The starting design is a 121-residue nanobody set against a DUF1499 domain-containing protein from Gammaproteobacteria. Nothing here was measured in a lab: the structures are computed, and so is the effect of every substitution.

Target sequence: MPLLKLAGPRPKSLGVDDGQLARCPRAPKCVSSQATSRRHAIAPLPMRGSVQASMQRLVDLLLEWPEAELITEQPGYLHAEFTTSLLGFVDDVEFAPAPNENVIHVRSCSRLGYSDLGTNRSRVESIRDAYINTD

Starting nanobody: EVQLVESGGRLVRTGGSLRLSCAASGFTFTILPMGWFRQAPGKEREVVAAINWYGDITWHADFVKGRFTISRDNAKNTVYLQMNSLKPEDTAVYYCAAEPITPGGHYRLYWGQGTQVTVSS

Predicted complex (target, then binder):
Amino acid sequence: MPLLKLAGPRPKSLGVDDGQLARCPRAPKCVSSQATSRRHAIAPLPMRGSVQASMQRLVDLLLEWPEAELITEQPGYLHAEFTTSLLGFVDDVEFAPAPNENVIHVRSCSRLGYSDLGTNRSRVESIRDAYINTD
Amino acid sequence: EVQLVESGGRLVRTGGSLRLSCAASGFTFTILPMGWFRQAPGKEREVVAAINWYGDITWHADFVKGRFTISRDNAKNTVYLQMNSLKPEDTAVYYCAAEPITPGGHYRLYWGQGTQVTVSS
């Protein structure tokens, strides 16, 4: 549990609609594999087996990730909250598979503050590295 | 390695003011969300105030609102606690804490060694 709970409210914009995760806000605190700008763009995750197997690998990984709490687990959509230990800031990390592209799209966005100074990008890359190396 | 060094704690009279500083070093580019904590004799450590890296989000415990103000100077990698209208109940060791972004995306909490504040009647 964090020492403080400075999380903002859970955004109503979270989710997936026809394969699209929410757009990133203009501020430098969000990355998305569906964004095109250098500020926000990041590579998606590759499929590892079937869609169901790939998403299950993510679920299992997130369940063991110390900072993460899995909030929504649905076919075609995952949402986890990543919470800092001191201030209780929350970054929302979302995943949606795109079978026709053979990838899993990802979005990672801070609720509060202007800049995350690369935290969301670093987190997604760490998740990618761990996900690629699952059994 | 991240190091936090608190300074400025001393003996002051009731109603007096004091400014604590916490200098952070040992990081190259990582922004630190930082906070001030205190521990009085025989009590558990409690959070006093917190600030994000940009300084645009601050939090203060109810027992210090209106009296203490957290701020930071990123050019000096330093966070401050301005303490006004001090009371004997504010007597404690004050600790700075930070949670830098580490390689690999995990969070790790670092603590300073503390600075003693004593408020006399």

Residues are numbered sequentially along each chain, not by an antibody scheme. The nanobody gathers around the target stretch from Thr84 to Phe89. CDR3 hydrogen-bonds to Ser85 and Leu86 and reaches across to Glu67, CDR1 meets Leu87 and Leu117, and CDR2 covers Phe89 and the loop from Leu112 to Leu117. Framework side chains rest on the target's Leu3, Leu4, Leu6 and Leu86. Each round modifies the best design so far, the incumbent.

Round 1 combines G35I, A50Q and A98M. Binder Gly35 grazes target Leu86, Ala50 brushes target Leu4 and Leu87, and Ala98 has no steady partner. Under these substitutions, predicted affinity moves downward. The variant cannot be placed reliably. Larger side chains may crowd the target's leucines or the nanobody's own fold, but none can be singled out.

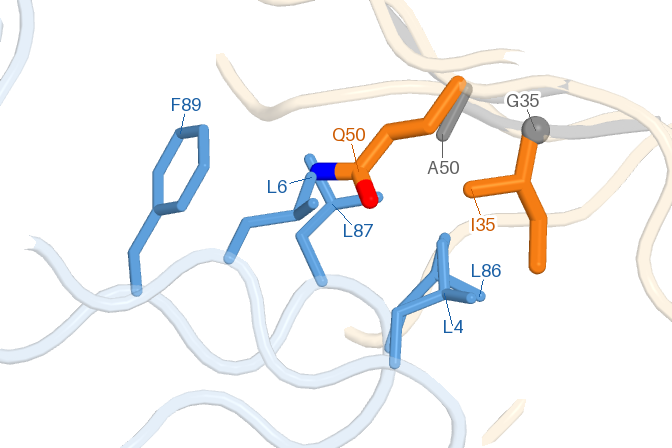
A50Q and G35I near target Leu4, Leu86 and Leu87, with old side chains gray, new ones orange and target residues blue. The close-ups each come from a single predicted structure, whose polar contacts are dashed; the text goes by what most predictions agree on, which may be fewer bonds.

Round 2 tries H106Y in CDR3, where the histidine lies against target Pro66. The variant is expected to keep the incumbent's affinity. Tyr106 meets target Thr84 and bonds through its backbone to Glu67, while the binder's Tyr107 stops packing against both, which looks like an even trade.

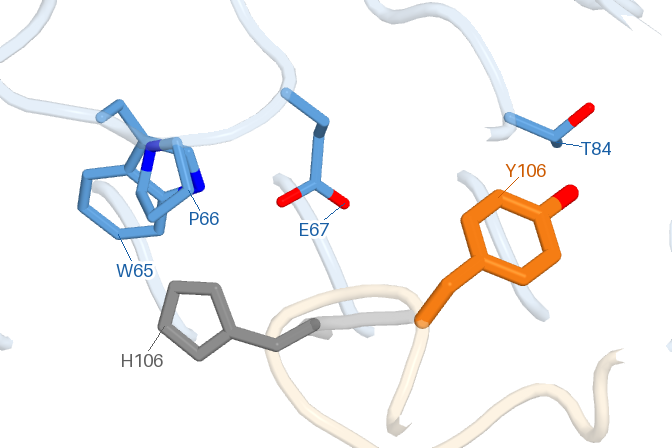
H106Y beside target Trp65, Pro66, Glu67 and Thr84.

Round 3 pairs N52I and Y54M, at CDR2 positions touching target Phe89 and Tyr114 respectively. The predicted effect on binding is neutral. Ile52 adds target Leu112, but Met54 finds no steady partner and some contact with target Leu4 and Leu87 slips away, perhaps cancelling the gain.

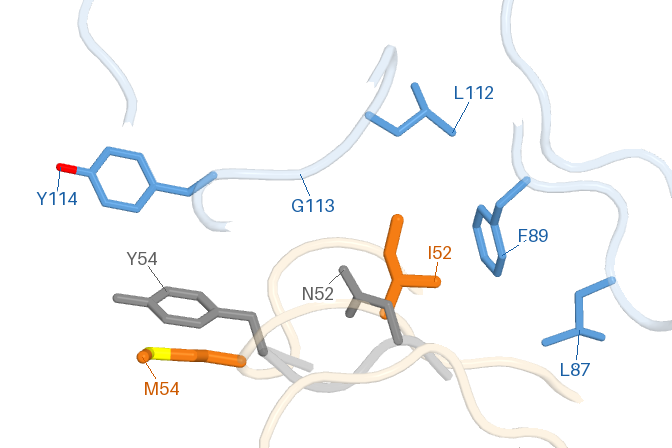
N52I and Y54M near target Phe89, Leu112 and Tyr114.

Round 4 brings I57Y, E99H and Y107H. Binder Ile57 covers target Phe89, Leu112 and Gly113; Glu99 hydrogen-bonds to target Ser85 and Leu86; and Tyr107 lies on target Glu67 and Thr84. Modelled binding with the trio worsens. No dependable pose emerges, so contacts cannot explain the loss, though three interface residues were disturbed at once.

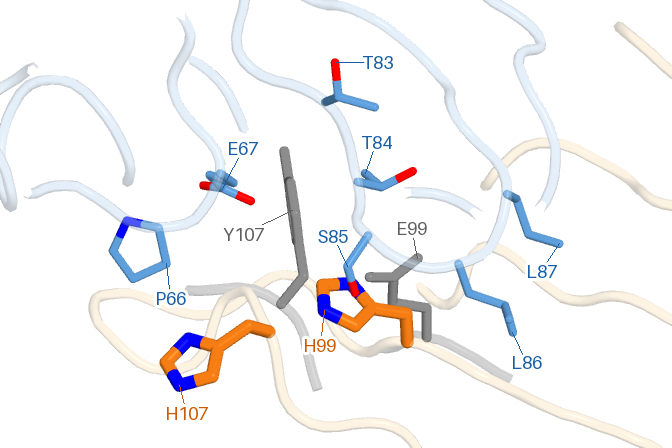
E99H and Y107H near target Glu67, Thr84, Ser85 and Leu86.

Round 5 makes P33E, replacing a CDR1 proline that rests on target Leu87. Swapped into the incumbent, it boosts predicted binding and is carried forward. Glu33 fits against target Thr84, Leu86 and Leu87, hydrogen-bonding to Thr84 and the Leu87 backbone. Those bonds could help, as could freeing the binder's backbone from proline's ring.

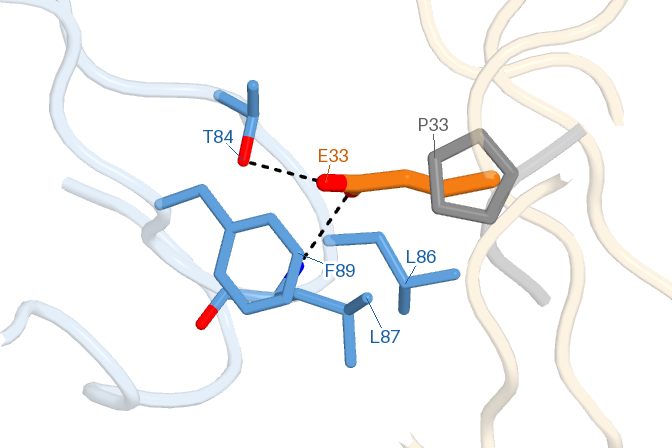
P33E among target Thr84, Leu86, Leu87 and Phe89.

Round 6 tests T102G, at a CDR3 threonine with no lasting target contact. With glycine, computed binding comes out about equal to the incumbent's. Gly102 has no partner either, suggesting that this side chain is dispensable.

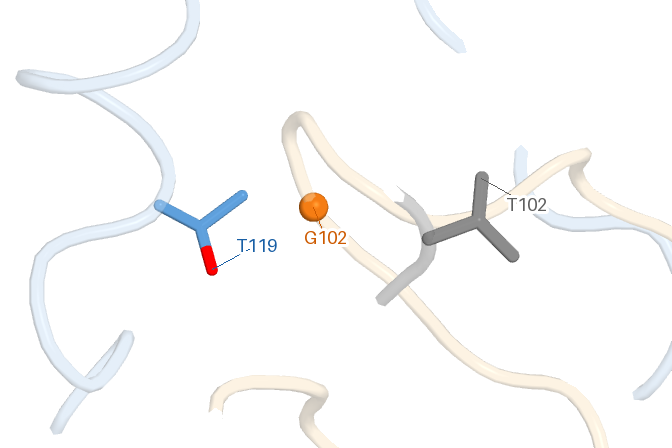
T102G near target Thr119.

Round 7 uses Y54G to remove a ring that lies against target Tyr114 and Ser115. Under this substitution, predicted affinity does not move. Glycine gives up both contacts, so they apparently contribute little.

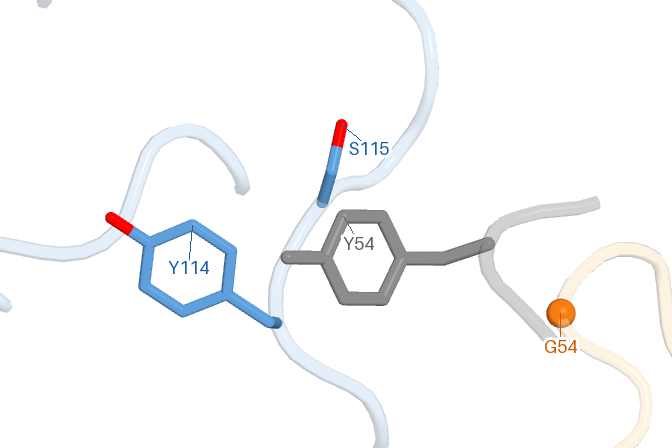
Y54G beside target Tyr114 and Ser115.

Round 8 joins E99D and I101M. Binder Glu99 bonds to the side chain of target Ser85 and the backbone of Ser85 and Leu86, while Ile101 touches target Thr119. The variant is predicted to retain the incumbent's affinity, and neither substitution is kept. The shorter Asp99 holds the backbone bonds but loses the serine side chain, and Met101 extends to target Arg123. A loss and a gain may be masking each other.

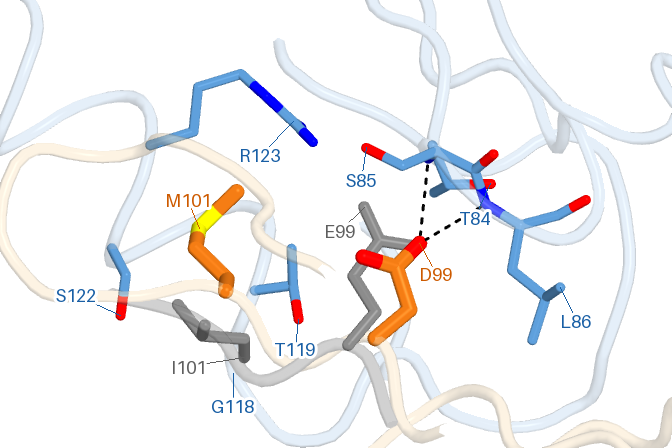
E99D and I101M with target Ser85, Leu86, Thr119 and Arg123.

Round 9 applies E99H alone to that glutamate at target Ser85 and Leu86. The computed effect is unfavorable for binding, and the variant has no trustworthy pose. A histidine ring probably cannot replace a carboxylate that accepts several hydrogen bonds at once.

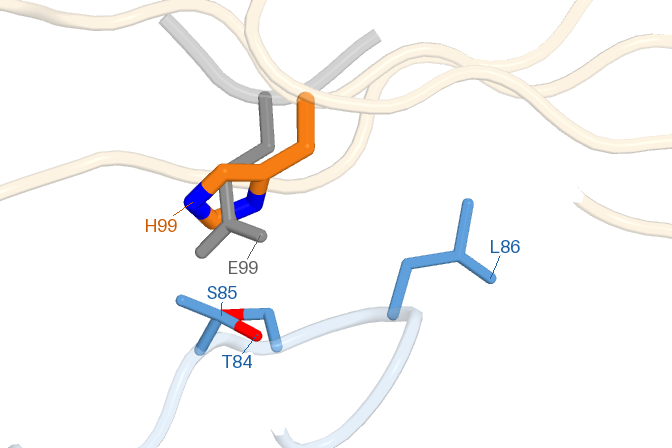
E99H facing target Thr84, Ser85 and Leu86.

Round 10 couples E99D with Y107H. Alongside the glutamate's bonds, binder Tyr107 now packs against target Glu67, Thr83 and Thr84 and hydrogen-bonds to Arg123. Predicted binding with this pair worsens. Asp99 bonds only to the target's Ser85 backbone, and His107 keeps only its packing on target Glu67. Both smaller residues seem to lack reach, and either could be responsible.

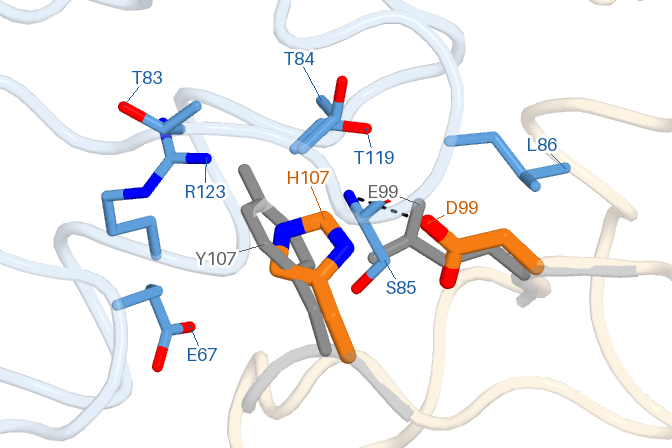
Y107H and E99D near target Glu67, Thr84, Ser85 and Arg123.

Round 11 tries E33A, trimming the glutamate bonded to target Thr84 and Leu87. Placed in the incumbent, it does not alter modelled binding, and Glu33 stays. Alanine merely touches target Leu87, yet does about as well. The earlier gain may therefore owe more to losing proline than to adding hydrogen bonds.

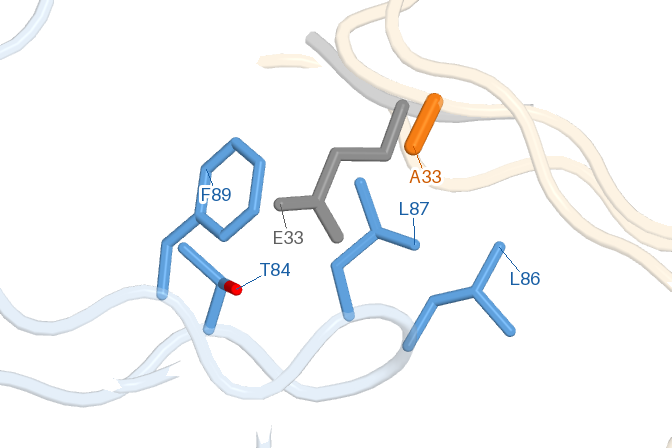
E33A among target Thr84, Leu86, Leu87 and Phe89.

Round 12 isolates I101M, at the isoleucine touching target Thr119. With methionine, predicted binding comes out far stronger than the incumbent's, and the substitution is kept. The longer, unbranched chain spans target Thr119 and Arg123, plausibly lying along the arginine's hydrocarbon stem, and binder His106 gains a hydrogen bond to target Trp65. This implies that E99D cancelled the benefit in round 8.

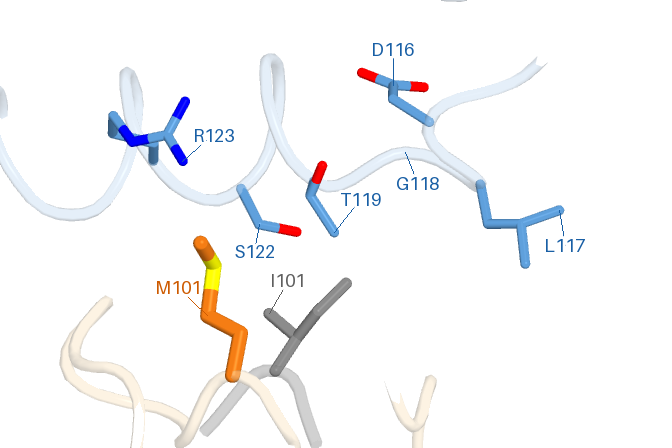
I101M beside target Thr119, Ser122 and Arg123.

Round 13 combines N52S and Y54F. The asparagine touches target Phe89, and the tyrosine touches target Tyr114 and Ser115. Under this pair, computed affinity falls. Ser52 keeps its partner, but Phe54 shifts to target Ser115 and Leu117, and binder Asp56 loses its bond to the target's Tyr114 backbone. CDR2 may be sitting less snugly.

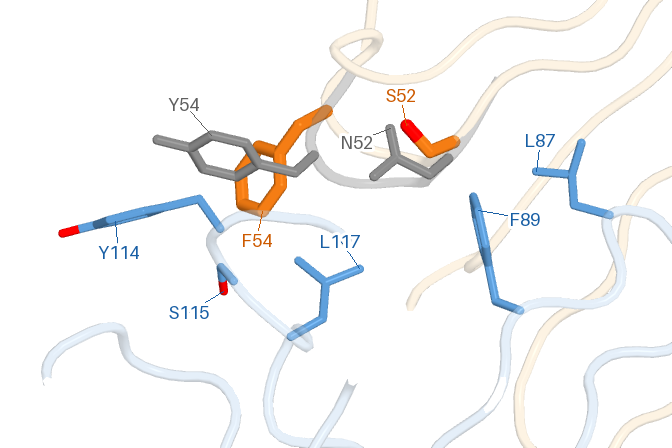
Y54F and N52S near target Phe89, Tyr114, Ser115 and Leu117.

Round 14 replaces two glycines through G55V and G104S. The first has no steady contact, and the second skims target Trp65 and Ser126. The variant is predicted to gain affinity and becomes the incumbent. Val55 settles on target Gly113, Ser104 still only skims, and binder Trp53 and Tyr54 shed contacts. New packing or stiffer loops could explain the gain, but neither substitution can claim it alone.

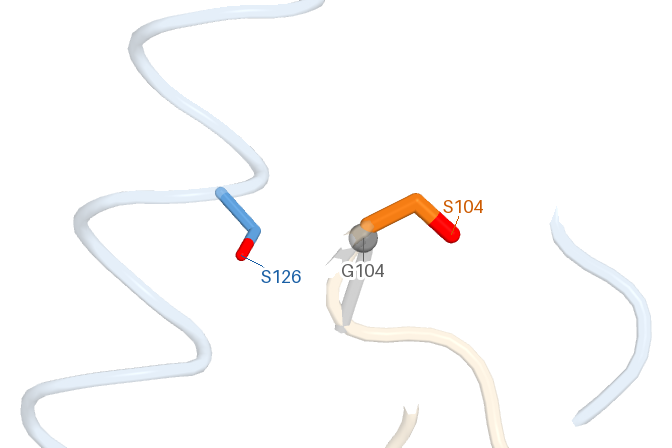
G104S near target Ser126.

Round 15 takes N52S by itself, at the asparagine against target Phe89. The modelled effect on binding is neutral. Serine preserves that contact, and binder Val55 joins in. This casts suspicion on Y54F or the pairing in round 13, although the surrounding loop has since changed.

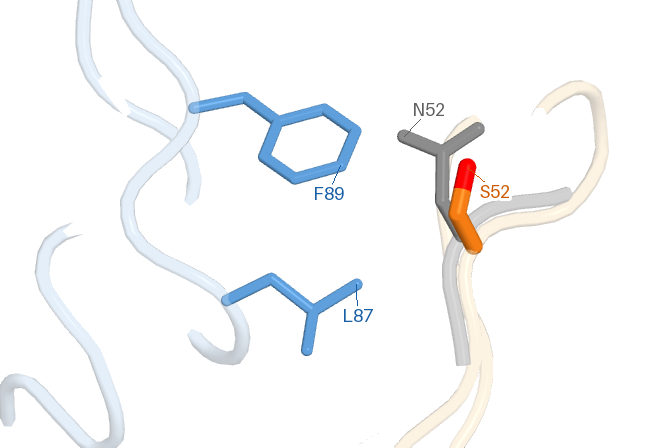
N52S beside target Leu87 and Phe89.

Round 16 introduces T30I, P100I and L109F. Binder Thr30 brushes target Leu117 and Thr119, Pro100 has no steady partner, and Leu109 rests on target Leu86. Predicted binding improves, and all three are carried forward. Phe109 covers target Ser85 and Leu86, Ile30 grazes target Thr119 and Ser122, and Ile100 remains unengaged. The backbone of binder Pro103 also gains a bond to target Ser126. The broader ring or a reshaped CDR3 may help, though the credit cannot be divided.

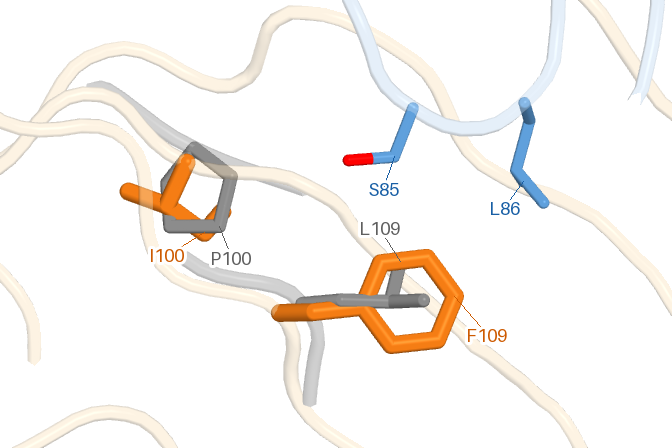
L109F and P100I with target Ser85 and Leu86.

Round 17 repeats N52S in this new setting, where the asparagine still touches target Phe89. Swapped into the incumbent, it leaves predicted binding unchanged, and Asn52 stays. Serine now only brushes target Leu87, while binder Val55 picks up target Leu112, so the asparagine's contact appears replaceable.

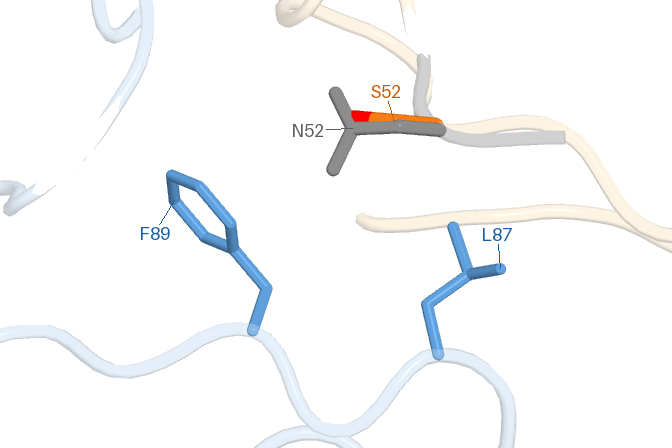
N52S near target Leu87 and Phe89.

The best design overall comes from round 16 and carries T30I, P33E, G55V, P100I, I101M, G104S and L109F. It is predicted to bind far better than the start, with a confidently modelled interface.

Final nanobody: EVQLVESGGRLVRTGGSLRLSCAASGFTFIILEMGWFRQAPGKEREVVAAINWYVDITWHADFVKGRFTISRDNAKNTVYLQMNSLKPEDTAVYYCAAEIMTPSGHYRFYWGQGTQVTVSS

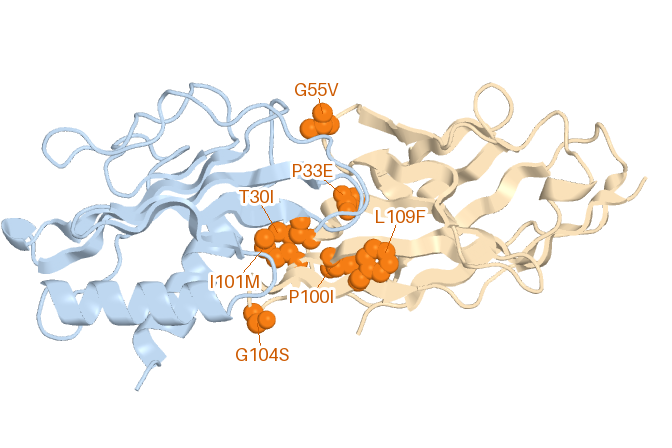
The final complex, with the target pale blue, the binder pale orange and side chains that differ from the start as orange spheres.

The predictions favor a binder that grips the target from Thr84 to Leu87 and extends onto the helix bearing Thr119, Ser122 and Arg123. The clearest preferences are glutamate at binder position 99, long enough to bond to both backbone and side chain of target Ser85, and flexible methionine at 101 against the helix. At binder position 33, glutamate beats proline, and alanine serves about as well. Tyrosine at 107 bridges target Glu67, Thr84 and Arg123, though it was never tested alone.

Around that center, the favored design supplies hydrophobic cover: Phe37 and Phe109 on target Leu86, Val55 and Ile57 on target Phe89, and Val47 and Trp59 on target Leu3 and Leu4. Support for the binder's Val55 and Phe109 comes only from grouped substitutions. Binder positions 52, 54, 102 and 106 tolerate the single changes tried. The predictions argue against histidine or aspartate at 99, against N52S combined with Y54F, and against enlarging positions 35, 50 and 98 together.